The target was an HsdM family class I SAM-dependent methyltransferase from Actinomycetes, or possibly one domain of it: MDLAGPRPRTVLDPACGSGGHLIAALERRPGARVLGQDADPVTARLTTVRLALRDGDADVRPGDSLRADAFTGELVDAVMTNPPFNDRSWGHEELVAHPRWEYGLPPRMESELAWAQHALAHLGPDGVAVLLMPPAVAGRRSGRRIRAPLLRRGVLRAVIGLPVGGVPNVAVALTLWVLRRPSQGRGRAMP

The starting design was a 65-residue minibinder: MIILFRLRFDLEKGDRRFSLDVPVYMPPDDEELLDELVDILTIWIMSEFGIDDDNVTVRRRRRRR

A model of the two together, with the target as the first chain:
């Protein structure tokens, strides 16, 4: 597989933890630039060290990506993240007026839809976001006002079910949501 | 119309071998997305299972092959 292009690909994980996605991205594409953020400053420091020990082009910042985005204005080729699930303390009240809510302010109980829109806000024109999601997010009534335009406008491009029990210690019925910004002037929807 | 792309990930860790079949249903006019998904899914698998890039092999079946 040809992974090289004329410019380095950039990958953001706004809930990066120990940096697993970023480390794997660098291993697969040593010339990539990886960006990470994690709310726990100790975790962010350790991940910075891990990536520096791999001589990678990396920038990892502490802080809550929803409340205090360290990469505001950065557009990337890919967002990959395992966001916090079912977080009722994600900053709903503080963030009511934030410009990232292109598809609507998520209700307090819809933290995963806040992370989806955060990812979308960081996508360059050809960028792809892949987020790990619990299956319930697809069906919660409280999220319908956000999910419907994501589907109708072709932003939610695929939902990939991960196999349960196919590999040792992967026992969860989880899904990946694949997001892309809509093409200008195209009326595609994902039924 | 929606078409099926099939991605097969053959994984090796130590002396153990595993396979994952990942069906991807998507419109045919978005095949560039499939290339991006192969890359991203490989990275995801490497991270989730602690498997080096050299030990992940991806095969994809084009529409007719």
């Amino acid at each position: 597989m040809d992974l090289a292009g004329p410019r380095p690909r950039t990958v953001l994980d706004p809930a990066c933890g120990s940096g697993g996605h970023l480390i794997a991205a660098l291993e697969r594409r040593p010339g990539a630039r990886v960006l990470g953020q994690d709310a726990d400053p100790v975790t962010a420091r350790l991940t910075t060290v891990r990536l520096a020990l791999r001589d990678g082009d990396a920038d990892v910042r502490p802080g809550d990506s929803l409340r205090a985005d360290a990469f505001t204005g950065e557009l990337v080729d890919a967002v990959m993240t395992n966001p916090p699930f079912n977080d009722r303390s994600w900053g709903h009240e503080e963030l009511v007026a934030h410009p990232r809510w292109e598809y609507g302010l998520p209700p307090r109980m819809e933290s995963e839809l806040a992370w989806a829109q955060h990812a979308l806000a960081h996508l360059g024109p050809d960028g792809v976001a892949v987020l790990l999601m619990p299956p319930a997010v697809a069906g919660r009534r409280s999220g319908r006002r956000i999910r419907a335009p994501l589907l109708r406008r072709g932003v939610l491009r695929a939902v990939i079910g991960l196999p349960v029990g196919g590999v040792p210690n992967v026992a969860v019925a989880l899904t990946l949501w694949v997001l892309r910004r809509p093409s200008q002037g195209r009326g595609r929807a994902m039924p | 119309m929606i078409i099926l792309f099939r991605l097969r990930f053959d994984l090796e860790k130590g002396d153990r071998r595993f396979s994952l079949d990942v069906p991807v249903y998507m419109p045919p006019d978005d095949e560039e997305l499939l290339d991006e998904l192969v890359d991203i899914l490989t990275i995801w698998i490497m991270s989730e299972f602690g498997i080096d890039d050299d030990n992940v092999t991806v095969r994809r079946r084009r529409r007719r092959r």

The site combined a largely hydrophobic sheet surface, including target Met80, Val128, Val130, Leu176 and Val178, with a helical stretch from Gly20 to Arg28. Target Arg9, Arg29, Arg157 and Arg180 added positive charge, and a loop around Pro163 extended the site. The binder engaged it mainly through a helix, with further contacts from loops and its second strand.

All structures and binding changes described here were computed, and none was measured in the laboratory. Each variant was compared with its parent sequence, the best design at that point.

## Met46 to Glu

The helix mutation Met46 to Glu in the binder was predicted to weaken binding to the target. Met46 had rested against target Ala24, Glu27 and Arg28, whereas the variant could not be placed reliably on the target. Glutamate probably gave up nonpolar contact while bringing a negative charge close to Glu27. Met46 was retained.

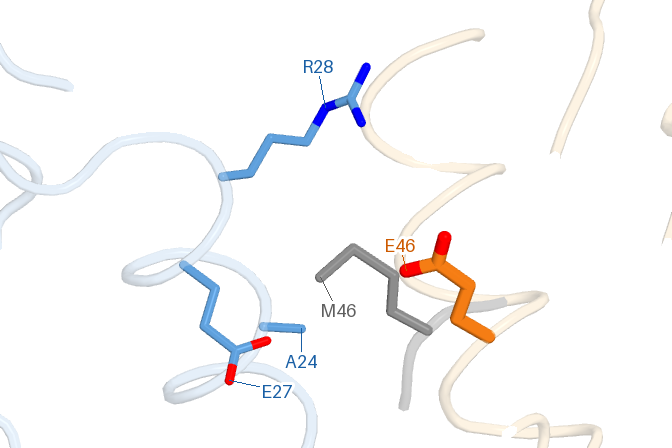
Binder Met46 to Glu, with the old side chain in gray, the new one in orange, and target Ala24, Glu27 and Arg28 in blue. Only one of the repeated predictions is pictured each time, with dashes for its possible hydrogen bonds; some don't hold up in repeat predictions, and the text doesn't count them.

## Ile43 to Asn

Predicted binding strength for the Ile43 to Asn variant was lower than for the parent sequence. From the binder helix, Ile43 had reached target His21, Ala24, Ala25, Arg28 and Met80. No dependable bound arrangement emerged with asparagine. Its amide was presumably a poor match for the alanine and methionine side chains, which offer little to replace hydrogen bonds with water. The mutation was dropped.

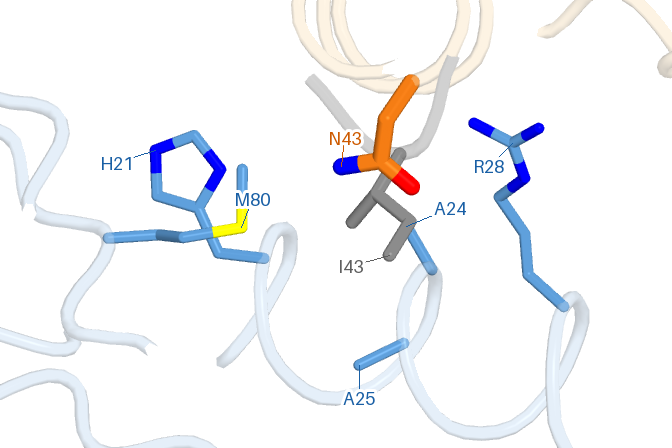
Binder Ile43 to Asn, with target His21, Ala24, Ala25, Arg28 and Met80.

## Asp53 to Gln

The Asp53 to Gln variant was expected to bind the target about as well as the parent sequence. In a binder loop, Asp53 had formed a salt bridge with target Arg28 and a backbone hydrogen bond to Glu27. Glutamine lay against Arg28 and hydrogen-bonded to both it and the Glu27 backbone, while binder Ser47 gained a hydrogen bond to the target Gly20 backbone. Neutral polar contacts apparently made up for the lost charge pair. Asp53 stayed.

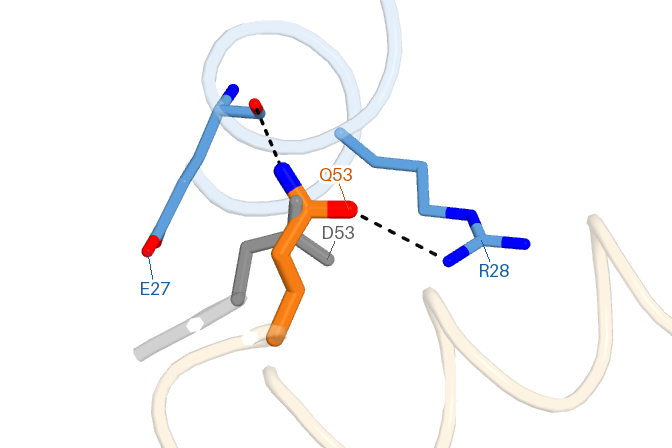
Binder Asp53 to Gln, with target Glu27 and Arg28.

## Asp30 to Glu and Met46 to Tyr

With Asp30 to Glu and Met46 to Tyr, the modelled association with the target deteriorated sharply. Binder loop residue Asp30 had formed salt bridges with target Arg157 and Arg180, and Met46 had lain against the target helix. The variant's position on the target was uncertain. The longer acid may have misaligned the salt bridges, or the rigid ring may have fitted less well than flexible methionine, but the effects could not be separated. Neither mutation was kept.

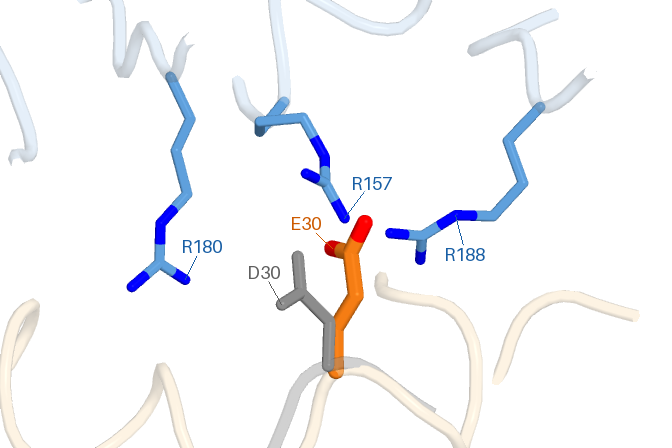
Binder Asp30 to Glu, with the variant laid onto the parent pose near target Arg157, Arg180 and Arg188.

## Leu41 to Lys and Glu48 to Met

Leu41 to Lys and Glu48 to Met, placed together in the parent sequence, seemed highly unfavorable to predicted binding. Both binder helix residues had made only glancing contact, Leu41 with target Ile160 and Leu176, and Glu48 with His21. The variant yielded no trustworthy complex. A lysine charge facing hydrophobic residues was a plausible cause, although removing the acid near His21 may also have mattered. Both mutations were discarded.

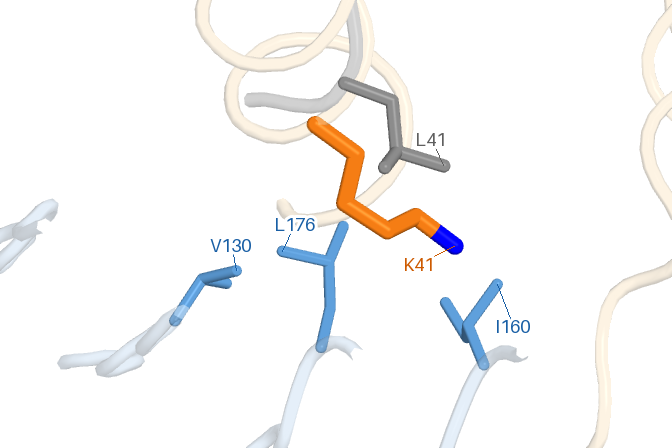
Binder Leu41 to Lys, with the variant laid onto the parent pose near target Val130, Ile160 and Leu176.

## Trp44 to Val

The predicted effect of Trp44 to Val was stronger binding. In the binder helix, Trp44 had touched target His21, Met80, Thr81, Val130, Leu132 and Leu176, and valine kept these contacts except for Thr81 and Leu132. Binder Leu41 now reached target Val130, Glu48 reached target Leu132, and Ser47 hydrogen-bonded to the target Gly20 backbone. Binder Asp30 lost its salt bridge with target Arg180, and Glu36 its contact with target Val128.

The smaller hydrophobic side chain may have let neighboring helix residues settle closer to the target. This variant became the parent sequence.

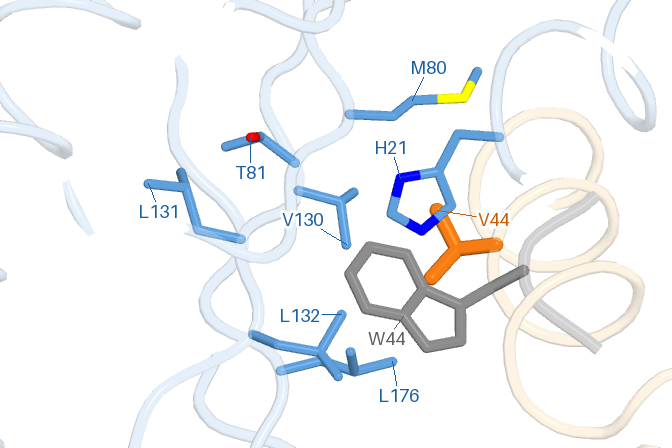
Binder Trp44 to Val, with target His21, Met80, Thr81, Val130, Leu132 and Leu176.

## Val22 to Leu and Thr42 to Ser

The conservative mutations Val22 to Leu and Thr42 to Ser left predicted binding essentially unchanged. On the binder's second strand, leucine kept valine's contact with target Ile160 and added Pro163. In the helix, serine only grazed target Arg28, against which threonine had rested.

The binder shifted, and its Pro23 and Tyr25 formed backbone hydrogen bonds with target Gly161 and Val159, respectively. However, binder Glu36 lost its salt bridges with target Arg9 and Arg29, and Ile40 parted from target Val128. Gains and losses appeared to cancel, and neither mutation was adopted.

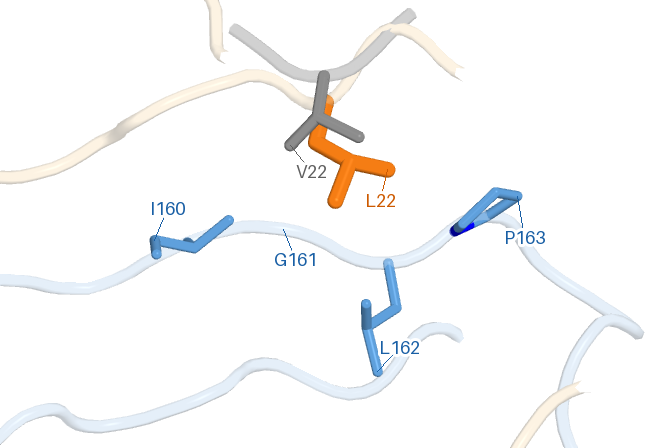
Binder Val22 to Leu, with the parent binder laid onto the new pose near target Ile160, Gly161, Leu162 and Pro163.

## Phe49 to Tyr

Computed binding strength for the Phe49 to Tyr variant was roughly level with the parent sequence. Phe49, in the binder helix, had leaned on target Pro163. Tyrosine instead hydrogen-bonded to that residue's backbone and touched target Val167 and Val170. The new bond may only have repaid the cost of removing water from the hydroxyl. Phe49 was retained.

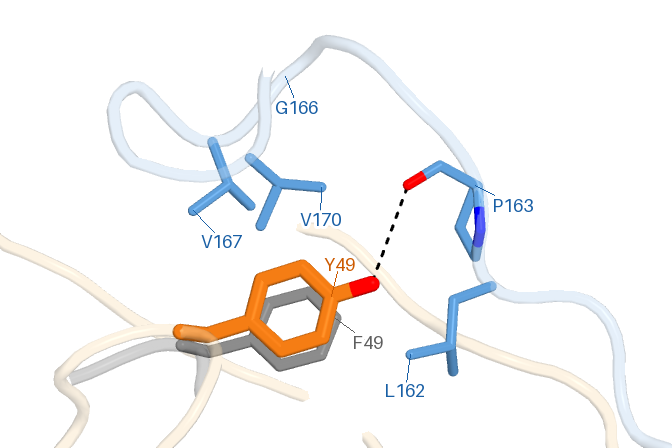
Binder Phe49 to Tyr, with target Leu162, Pro163, Gly166, Val167 and Val170.

## Ile43 to Pro

The Ile43 to Pro variant was expected to bind less tightly than the parent sequence. Like isoleucine, proline contacted target Ala24, Ala25, Arg28 and Met80. Binder Asp39 gained a salt bridge with target Arg9, but Glu36 lost its bridges with target Arg9 and Arg29, and Ser47 its hydrogen bond to target Gly20. The unchanged partners at position 43 did not explain the decline. Proline lacks a backbone amide hydrogen and probably distorted the helix. Ile43 stayed.

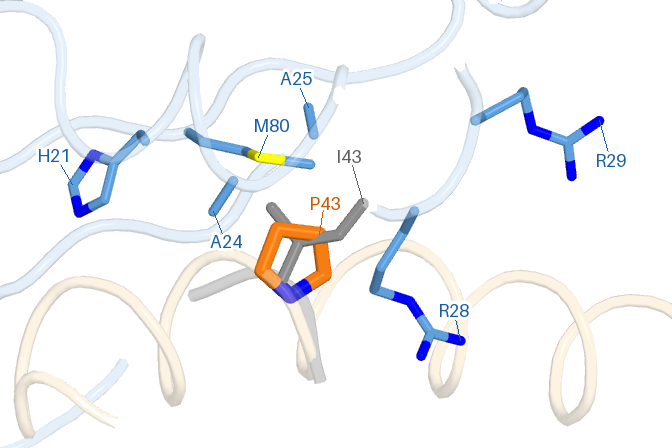
Binder Ile43 to Pro, with target His21, Ala24, Ala25, Arg28, Arg29 and Met80.

## Asp53 to Trp

With Asp53 to Trp, the predicted association with the target deteriorated. The binder loop lost its salt bridge with target Arg28, and tryptophan found no consistent partner. The binder moved, bringing its Val24 against target Ile160 and its Ile45 against Leu162 and Leu176, while its Met46 left Ala24. Since glutamine had been tolerated here, lost polar contact or added bulk was a likelier cause than lost charge alone. The mutation was dropped.

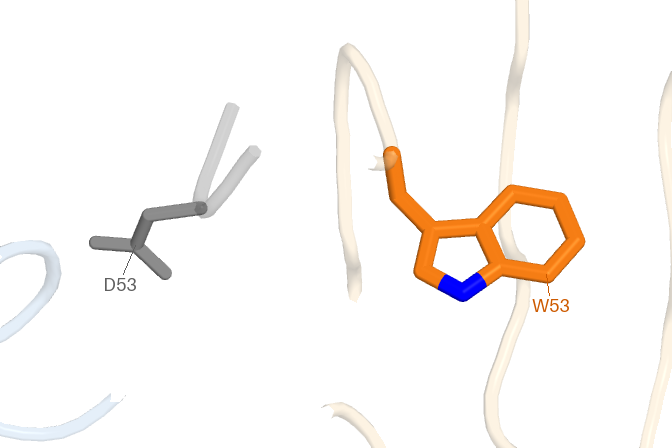
Binder Asp53 to Trp, with the parent binder laid onto the new pose and no target residue near enough to be drawn.

## Leu33 to Phe

Leu33 to Phe, placed in the parent sequence, seemed highly favorable to predicted binding. At this binder helix position, the parent's leucine had touched only target Arg180, whereas phenylalanine also reached Val128, Arg157 and Val178. A broad, flat ring probably suited this mix of valines and long arginine side chains.

Elsewhere, binder Phe18 met target Gly166, and Tyr25 formed a backbone hydrogen bond with target Arg157. Like charges separated at binder Asp52 and target Glu27 but approached at binder Glu32 and target Asp126. Phe33 was carried forward with Val44.

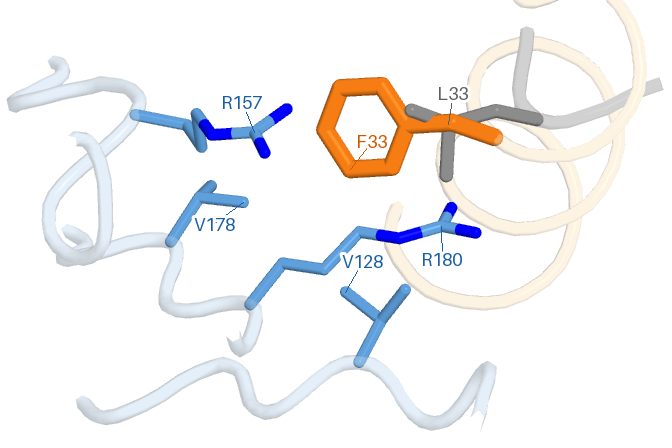
Binder Leu33 to Phe, with target Val128, Arg157, Val178 and Arg180.

## Leu41 to Ile

The expected effect of Leu41 to Ile was weaker binding. This binder helix residue exchanged contacts with target Val130 and Ile160 for one with Leu176. Binder Asp30 gained a salt bridge with target Arg186, but Glu36 lost its bridge with target Arg9, and Tyr25 its backbone bond with target Arg157. As both side chains are hydrophobic and equal in size, isoleucine's branching nearer the backbone probably spoiled the fit. Leu41 was kept.

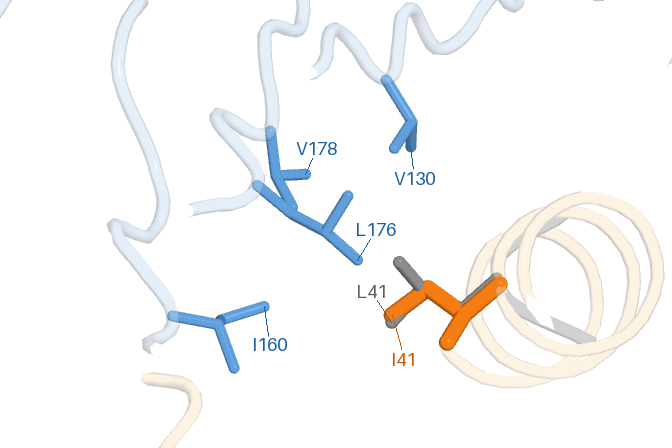
Binder Leu41 to Ile, with target Val130, Ile160, Leu176 and Val178.

## Val44 to Thr

The helix mutation Val44 to Thr in the binder was predicted to weaken binding greatly. Valine had contacted target His21, Met80, Val130 and Leu176, of which threonine kept only Val130. The backbone bond between binder Tyr25 and target Arg157 also disappeared. Threonine closely resembles valine in shape, so the penalty probably came from placing a hydroxyl in mostly nonpolar surroundings. Val44 was retained.

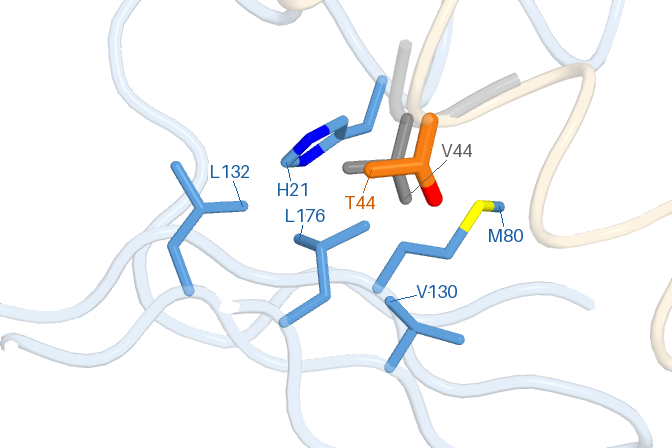
Binder Val44 to Thr, with target His21, Met80, Val130, Leu132 and Leu176.

## Glu48 to Asp

Predicted binding strength for the Glu48 to Asp variant was far lower than for the parent sequence. From the binder helix, Glu48 had hydrogen-bonded to target His21 and lain against Leu132. Aspartate kept the hydrogen bond but rested against His21 instead. Binder Phe33 lost target Val178, Tyr25 lost its backbone bond with target Arg157, and Glu32 moved away from target Asp126. With charge unchanged, glutamate's longer reach or greater preference for helices may have made the difference. Glu48 stayed.

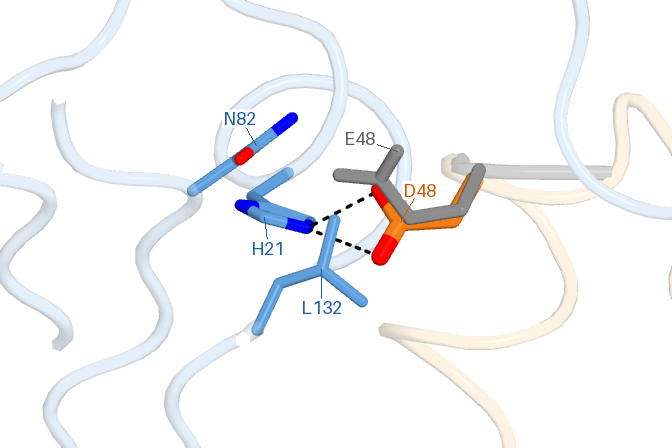
Binder Glu48 to Asp, with target His21, Asn82 and Leu132.

## Leu20 to Ile and Phe33 to Tyr

The variant combining Leu20 to Ile and Phe33 to Tyr was expected to bind more tightly than the parent sequence. On the binder's second strand, isoleucine preserved leucine's contacts with target Leu162 and Pro163. In the helix, tyrosine kept target Val128 and Arg180 but lost Arg157 and Val178. Binder Glu32 moved away from the like charge of target Asp126, and Tyr25 lost its backbone bond with target Arg157, suggesting that this bond was dispensable. The contacts did not clearly explain the gain, and neither mutation could be credited alone. Both were kept.

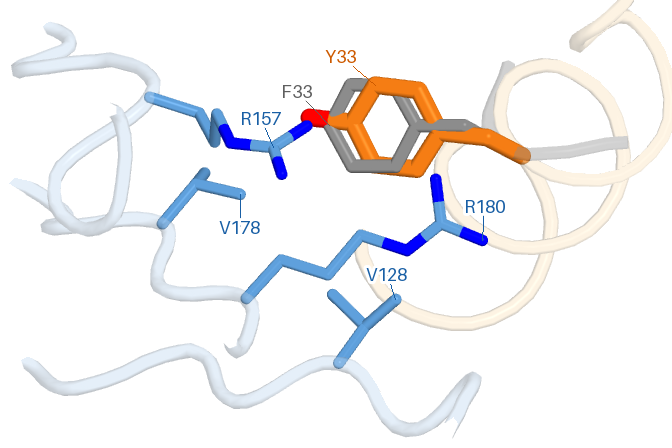
Binder Phe33 to Tyr, with target Val128, Arg157, Val178 and Arg180.

## Final design and target preferences

The best design carried Leu20 to Ile, Leu33 to Tyr and Trp44 to Val: MIILFRLRFDLEKGDRRFSIDVPVYMPPDDEEYLDELVDILTIVIMSEFGIDDDNVTVRRRRRRR

Its interface was modelled with confidence, and its predicted binding was far stronger than that of the starting design.

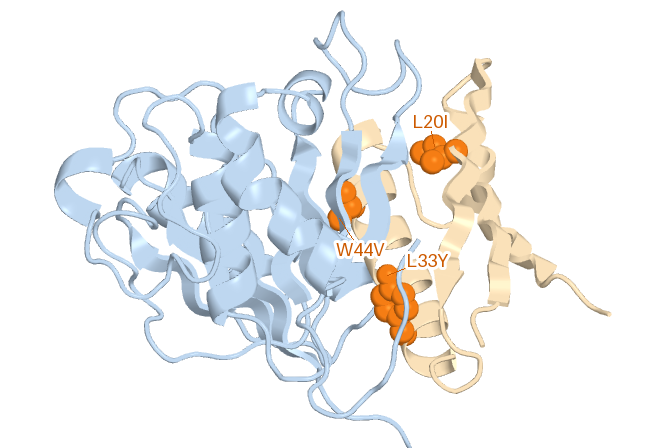
The final complex, with the target in pale blue, the binder in pale orange and the side chains that differ from the start as orange spheres.

The predictions favored a binder helix with a closely fitted hydrophobic face, formed by Leu37, Ile40, Leu41, Ile43 and Val44. They preferred leucine to isoleucine at 41, isoleucine to asparagine or proline at 43, and compact, nonpolar valine to tryptophan or threonine at 44. An aromatic ring was favored at 33, beside target Val128 and Arg180, as was glutamate at 48, reaching target His21 and Leu132. Binder Phe18, Ile20 and Phe49 covered the target's Pro163 loop, with tyrosine also tolerated at 49.

Around this core, binder Asp30, Glu36, Asp39 and Asp53 paired with target arginines, although Glu36 and Asp39 were never varied and glutamine served about as well at 53. The predictions argued against polar side chains in the hydrophobic core, proline within the helix, an acid at 46 beside target Glu27, a shorter acid at 48 and a bulky aromatic at 53.